# Reading a nanobody interface, mutation by mutation

The target is an isochorismatase family protein from Hyphomicrobiales, possibly a single domain of it.

Target sequence: MSLPTKLVVVMAFDLADNGELAPAFDAVQFDSEERALRSARDLSRKHHGVIAWSRDAEPNIGEYGPPTTIFQSGEIPDME

Starting nanobody: QVQLQESGGGLVQAGGSLRLSCAASGSVPENGPFGWYRQAPGKQRELVAHSRSSSRTSYADSVKGRFTISRDNAKNTVYLQMNSLKPEDTAVYYCNALVLDLVFGFKNYWGQGTQVTVSS

A model of the two together, with the target as the first chain:
């Protein structure tokens, strides 16, 4: 089984007409924190807010640990 | 909220086939990650098949060539086609969907399970 032991995700947000944050696109998974960081830095020049985060994973049982922030720029919604 | 409901389990003879379905209620991304897991009595839950974003799929070695995972986005349903079933495949089968929720950041949803029993 070749599932990664980390779930690595980048999200980006723009301001909607009503002033609320809205997602720029569906969240994107990456194979590595390095690739996610590169993408997040590039995206931070194009979007109001960007976050990259990771979670440790136990893919064989489908469980995930708490988030760790890799990169954060601008304004993002509260994440839990 | 997302709710997942498995169906299609049952009793089948060794060598037979079953198709499991997992219907999702609520908003599930069309190309989001999903998977099938199984748990036999007294054993830890184990991954059977997983589809990561779009077309990347992985299978446990014990089911490769026999099981196929798929998704029908129009029906908001995922499937597990199980062929050449063996008594060792006897277990409760669970579907799993990972939703990257923009408010909560992450939700890991599980179905209630459907029993598959393979007789010799």
């Amino acid at each position: 089984m070749s599932l990664p032991t980390k779930l690595v995700v980048v999200m980006a947000f723009d301001l909607a007409d009503n002033g609320e944050l809205a997602p720029a696109f569906d969240a994107v998974q990456f194979d590595s924190e390095e690739r996610a960081l590169r993408s997040a830095r590039d995206l931070s020049r194009k979007h109001h807010g960007v976050i990259a985060w990771s979670r440790d994973a136990e893919p064989n049982i489908g469980e995930y640990g708490p988030p760790t922030t890799i990169f954060q720029s601008g304004e993002i919604p509260d994440m839990e | 909220q997302v709710q997942l409901q498995e169906s299609g389990g049952g009793l089948v003879q060794a060598g037979g086939s079953l198709r499991l379905s997992c219907a999702a209620s609520g908003s599930v991304p069309e190309n989001g990650p999903f998977g099938w897991y199984r748990q036999a009595p007294g054993k830890q839950r184990e991954l059977v098949a997983h589809s990561r974003s779009s077309s990347r799929t992985s299978y446990a070695d014990s089911v490769k060539g026999r099981f196929t995972i798929s998704r029908d986005n129009a029906k908001n349903t995922v499937y597990l086609q199980m062929n050449s079933l063996k008594p060792e495949d006897t277990a409760v089968y669970y579907c799993n969907a990972l939703v990257l929720d923009l408010v909560f950041g992450f939700k890991n949803y599980w179905g209630q399970g459907t029993q598959v029993t393979v007789s010799s």

All structures here are predictions, and the binding outcomes are computed from them rather than measured. Numbering runs sequentially along each chain, without an antibody scheme.

The starting nanobody lays Leu98, Leu100 and Phe106 of CDR3 across target strand residues including Leu7, Val9, Trp53 and Tyr64. In CDR2, Arg52 and Arg56 form salt bridges with target Asp31, while framework residues meet the target from Pro59 to Glu63. This design is the current lead, and mutations always refer to the nanobody.

## G32A/R52K/G105A

Arg52 pairs with target Asp31, Gly32 has no steady contact, and Gly105 grazes target Met11, Trp53 and Met79. What do lysine and two alanines do?

Result: Predicted binding weakens sharply, and no reliable pose emerges. The mutations' separate effects cannot be distinguished.

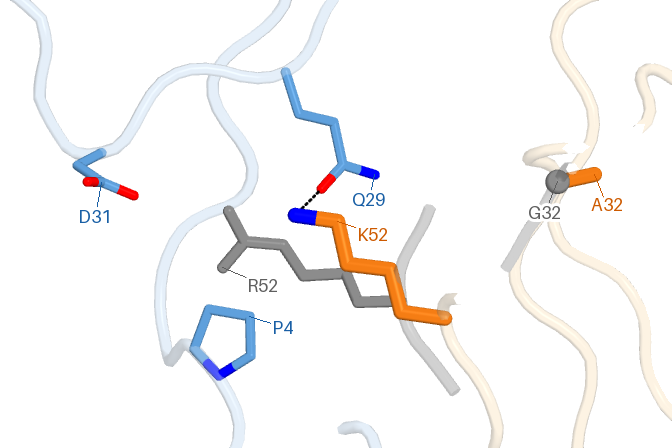
R52K and G32A with target Pro4, Gln29 and Asp31; close-ups show old side chains gray, new ones orange and target residues blue. Each close-up shows one of several predicted models, with close polar atoms joined by dashes; some don't hold up in repeat predictions, and the text doesn't count them.

## F34M

Phe34 in CDR1 makes no lasting target contact. How does methionine fare?

Result: The modelled interaction gets much weaker, with no dependable pose. The ring may support the nanobody's own structure.

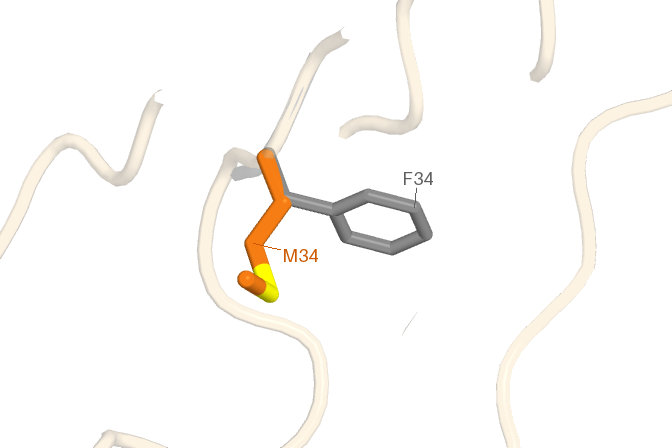
F34M on the earlier pose, with no target residue close enough to draw.

## L100A/V103G/G105A

Leu100 packs against target Val9, Ala27 and Trp53, while Val103 and Gly105 skim the area around target Met79. What follows from reshaping CDR3?

Result: Predicted affinity increases greatly, making this the current lead.

The pose shifts. Ala100 packs on target Val9 and Gln29, and its backbone hydrogen-bonds to Gln29. CDR1 joins in, with Pro29 on target Gln29, Asn31 on Phe30 and Pro33 on Leu7, while the nanobody's Tyr37 loses its earlier contacts. Smaller side chains at 100 and 103 may permit this seating, though no mutation is tested alone.

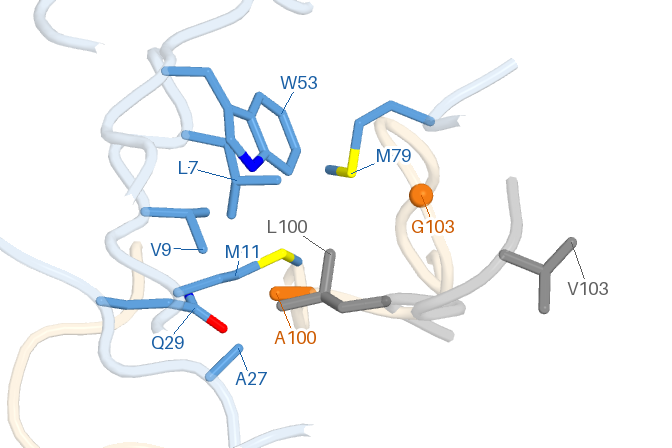
L100A and V103G amid target Leu7, Val9, Met11, Ala27, Gln29, Trp53 and Met79.

## N96Y

Asn96 rests against target Pro59. What does an aromatic ring do here?

Result: It is predicted to destabilize the complex severely, and no pose is trustworthy. Tyrosine may fit poorly at the base of CDR3.

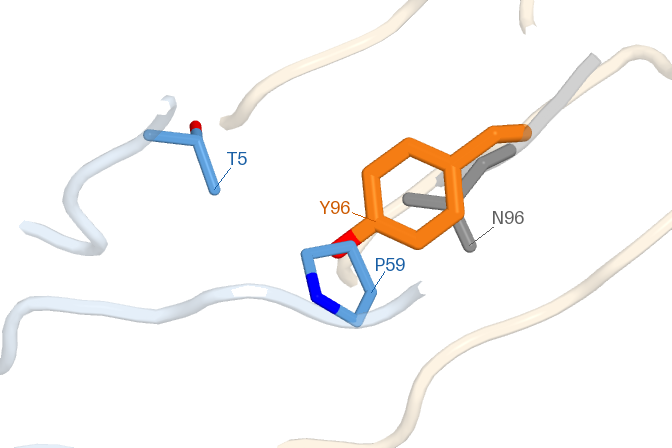
N96Y on the earlier pose, near target Thr5 and Pro59.

## P33A

Pro33 packs against target Leu7. How does alanine compare?

Result: Predicted affinity falls steeply, leaving no convincing pose. Proline probably supplies both a nonpolar surface and a restraint on the CDR1 backbone.

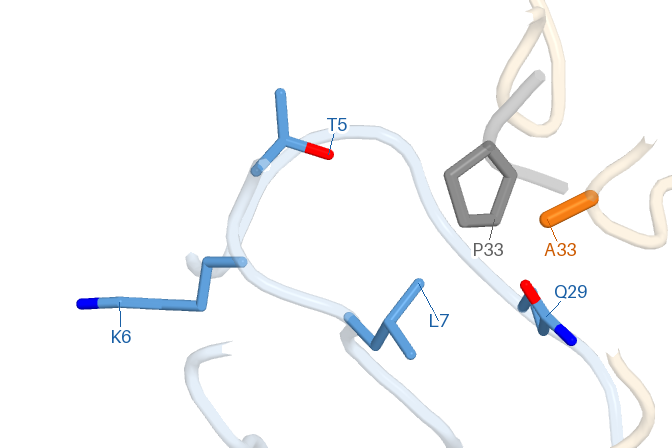
P33A beside target Thr5, Lys6, Leu7 and Gln29.

## N96V

What happens if Asn96, against target Pro59, becomes a compact hydrophobic residue?

Result: The modelled interaction gets far weaker. Val96 still touches Pro59 and Phe106 gains target Ala57, so contacts do not explain the loss. Since tyrosine also fares badly, asparagine's polar amide may matter.

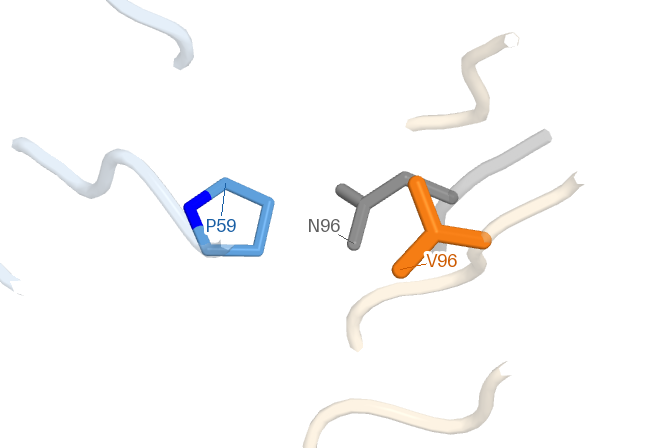
N96V beside target Pro59.

## P29N/N96Y/N108V

Pro29 touches target Gln29 and Asn96 touches Pro59. Asn108 hydrogen-bonds to the target's Pro59 backbone and Tyr64. What comes of replacing all three?

Result: The combination is predicted to weaken binding. Asn29 and Tyr96 keep their partners, but Val108 only packs on Tyr64, and the nanobody's Arg45 loses a hydrogen bond to target Asn60. Lost polar contacts may contribute. The penalty is milder than for N96Y alone, so context matters.

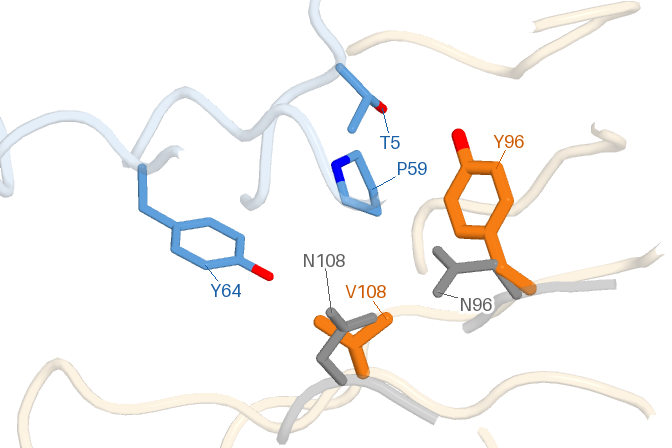
N108V and N96Y with target Thr5, Pro59 and Tyr64.

## V99H/A100H/F106Y

Val99 brushes target Gln29, Ala100 holds Val9 and Gln29, and Phe106 packs on Leu7, Arg55 and Tyr64. How do polar rings behave here?

Result: Predicted affinity decreases markedly. In a shifted pose, His99 has no steady partner, His100 moves to target Met11, and Tyr106 reaches Met11, Ala27 and Trp53. The backbone bond from position 100 to Gln29 disappears, as do the packing contacts of Pro29 and Asn31. Added bulk may unseat the loops.

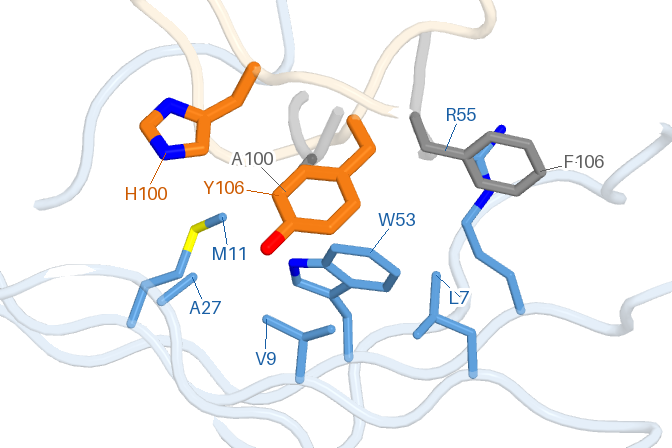
F106Y and A100H with target Leu7, Val9, Met11, Ala27, Trp53 and Arg55, the old binder overlaid on the new pose.

## P33G/D101L/A105G

Pro33 sits on target Leu7, while Asp101 and Ala105 lightly touch Met11 and Trp53, respectively. What do two glycines and a leucine bring?

Result: The modelled interaction gets much weaker, without a credible pose. Given P33A, losing proline is a plausible cause, though not isolated here.

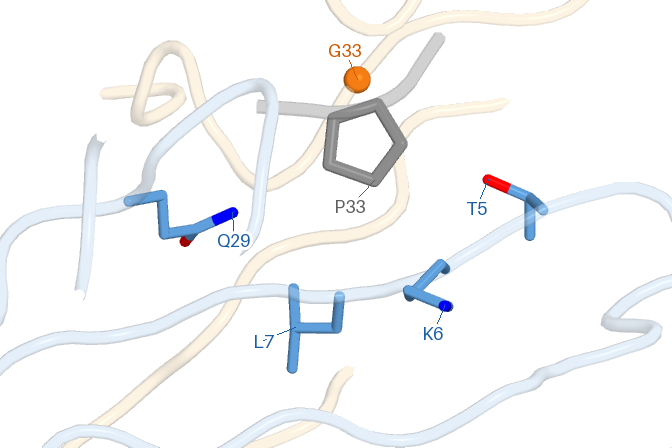
P33G on the earlier pose, near target Thr5, Lys6, Leu7 and Gln29.

## G32I/R56K/D101E

Arg56 forms a salt bridge and hydrogen bond with target Asp31. Gly32 grazes target Gln29, and Asp101 grazes Met11. What if the charges stay but the shapes change?

Result: These mutations are predicted to weaken binding greatly. Ile32 packs on Gln29, but the nanobody's Pro29 lets go of it. Lys56 scarcely reaches Asp31, Glu101 remains peripheral, and Phe104 loses its backbone bond to target Met79. Any of the mutations could be responsible.

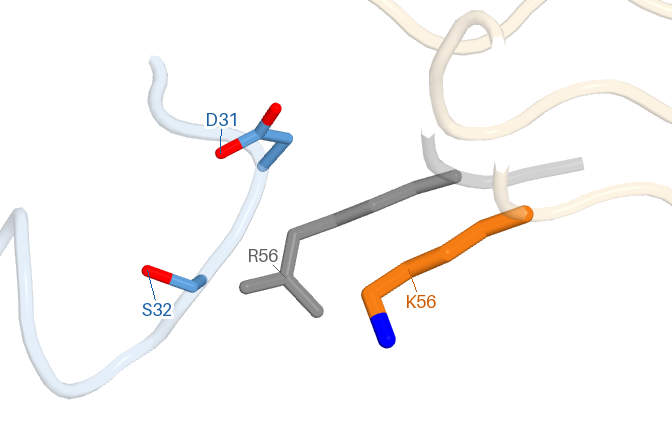
R56K near target Asp31 and Ser32.

## A105V

Ala105 just reaches target Trp53. How does a branched side chain fare?

Result: Predicted affinity drops heavily. Val105 only skims Trp53 and Arg55, and the pose shifts. Despite new contacts elsewhere, the nanobody's Asn31 leaves target Phe30 and Arg45 loses its bonds to Asn60. Branching may distort the loop.

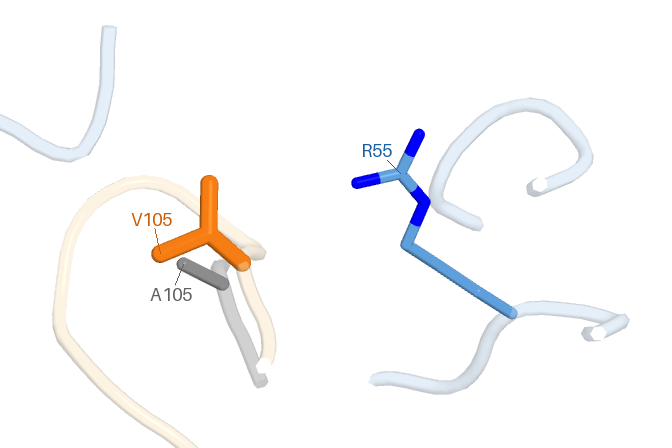
A105V beside target Arg55.

## N31F/R56N/N108W

Asn31 packs on target Phe30, Arg56 pairs with Asp31, and Asn108 bonds to Pro59 and Tyr64. What follows from two aromatic rings and an amide?

Result: The set is predicted to destabilize the complex strongly, and no reliable pose is found. The rings may crowd the interface, but this remains a guess.

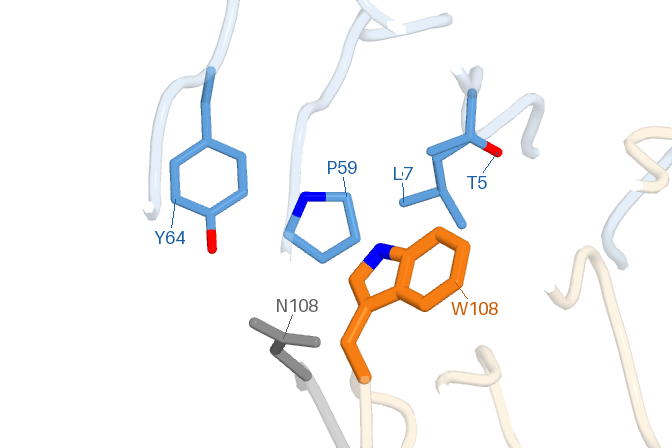
N108W on the earlier pose, with target Thr5, Leu7, Pro59 and Tyr64.

## R52K

In the current lead, Arg52 packs on target Asp31 without a salt bridge. What does lysine alone do?

Result: The modelled interaction gets stronger, and this design becomes the current lead.

Lys52 hydrogen-bonds to the backbone of target Leu3. The nanobody's Ser51 gains a bond to Thr5, Ser54 meets Asp31 and Tyr37 meets Pro59, although Asn108 loses its bond to Tyr64. Slimmer lysine may settle CDR2 against the target's N-terminal stretch. Its earlier appearance involved different companions and a different parent.

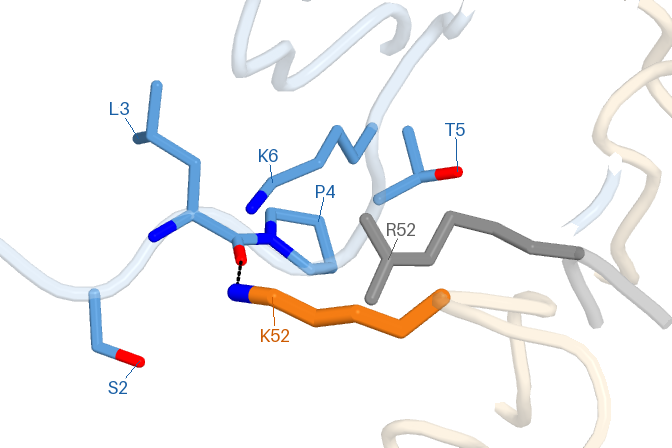
R52K with target Ser2 through Lys6, the old binder overlaid on the new pose.

## G32A

Gly32 makes only glancing contact with target Gln29. What difference does a methyl group make?

Result: Predicted affinity decreases sharply. Ala32 touches Gln29 just as lightly. Some contacts form elsewhere, but the nanobody's Tyr37 loses target Glu58 and Pro59, and Ser51 loses Thr5. CDR1 may need a backbone shape that favors glycine, consistent with both earlier designs that replace it.

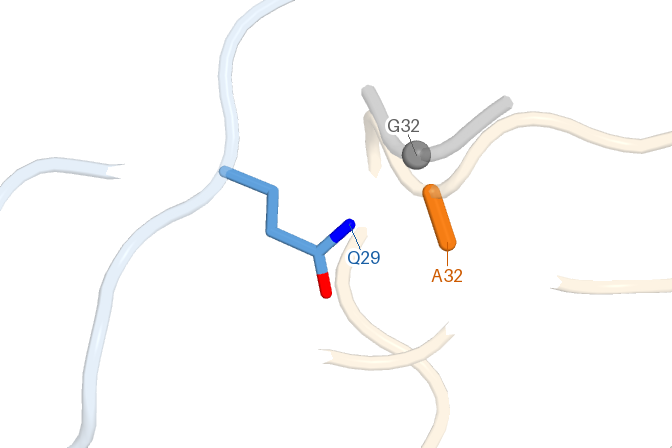
G32A beside target Gln29.

## V28N/R56N/F106V

Neither Val28 nor, by now, Arg56 has a steady target contact. Phe106 packs on target Leu7 and Tyr64. What happens with two asparagines and a valine?

Result: The mutations are predicted to strengthen binding, giving a new current lead.

Neither asparagine engages the target steadily. Val106 keeps both partners, and the nanobody's Leu98 gains contact with Leu7. A smaller residue at 106 may allow closer packing, but credit belongs to the set.

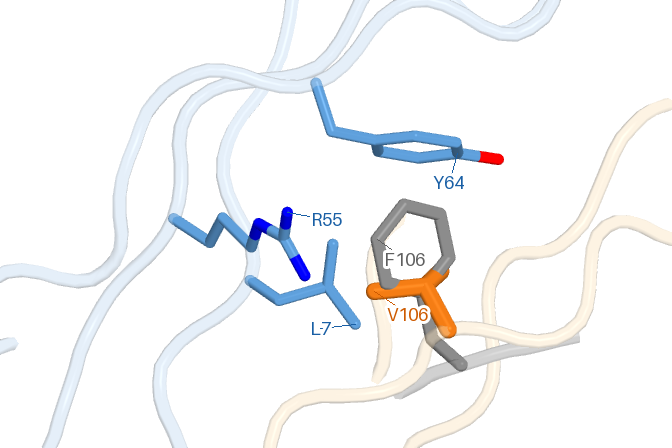
F106V with target Leu7, Arg55 and Tyr64.

## G103T

Gly103 skims target Met11, Trp53 and Met79. What does threonine do there?

Result: It is predicted to weaken binding considerably. Thr103 finds no steady partner. Neighboring CDR3 residues gain packing, but the nanobody's Pro29 loses target Gln29, and Tyr37 loses Glu58 and Pro59. Glycine may allow a turn that branched residues resist.

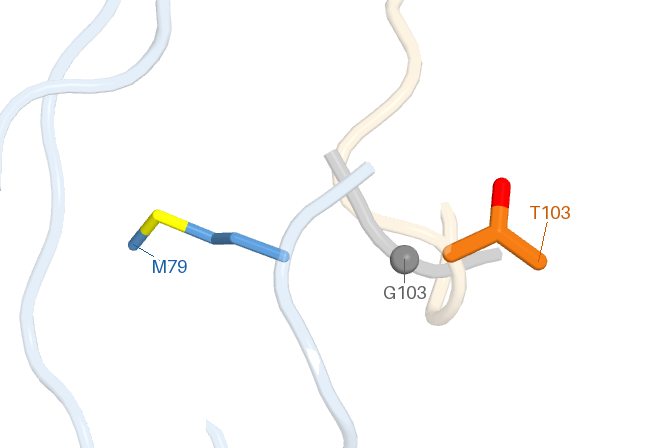
G103T near target Met79.

## The final design

The best design carries V28N/R52K/R56N/L100A/V103G/G105A/F106V. Its predicted binding is far stronger than the start's, and its interface is modelled with confidence.

Final sequence: QVQLQESGGGLVQAGGSLRLSCAASGSNPENGPFGWYRQAPGKQRELVAHSKSSSNTSYADSVKGRFTISRDNAKNTVYLQMNSLKPEDTAVYYCNALVADLGFAVKNYWGQGTQVTVSS

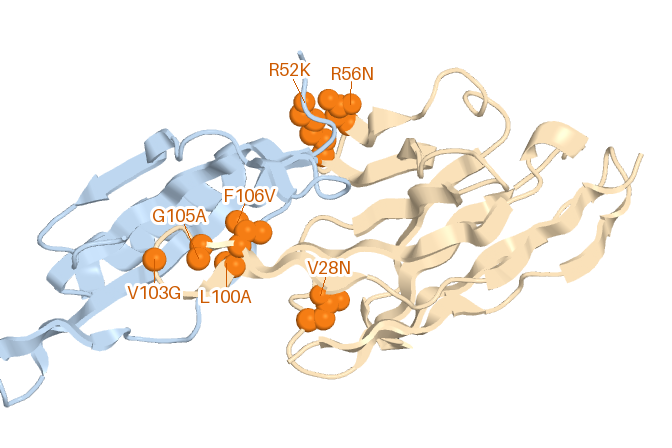
The final complex, with the target pale blue, the nanobody pale orange and mutated side chains as orange spheres.

## What this target wants

The predictions favor nonpolar packing on the target's strands: nanobody Pro33, Leu98 and Val106 on Leu7, Ala100 on Val9, and the aromatic Phe104 on Ile51 and Trp53 and nearby Pro67 and Met79. Backbone hydrogen bonds from CDR3 to target Gln29, Arg55 and Met79 accompany this packing.

Around it, they favor polar partners. Nanobody His50, Ser51, Lys52 and Ser58 bond to the target from Leu3 to Thr5, while Tyr37, Arg45, Asn96 and Asn108 meet Glu58 to Asn60. The starting salt bridges to target Asp31 appear dispensable in this pose.

The models also favor keeping nanobody Gly32, Pro33, Phe34, Gly103 and Ala105, although most barely meet the target, if at all. They argue against tyrosine or valine at 96, branching at 103 or 105, and combinations that put bulky rings at 100 or 108.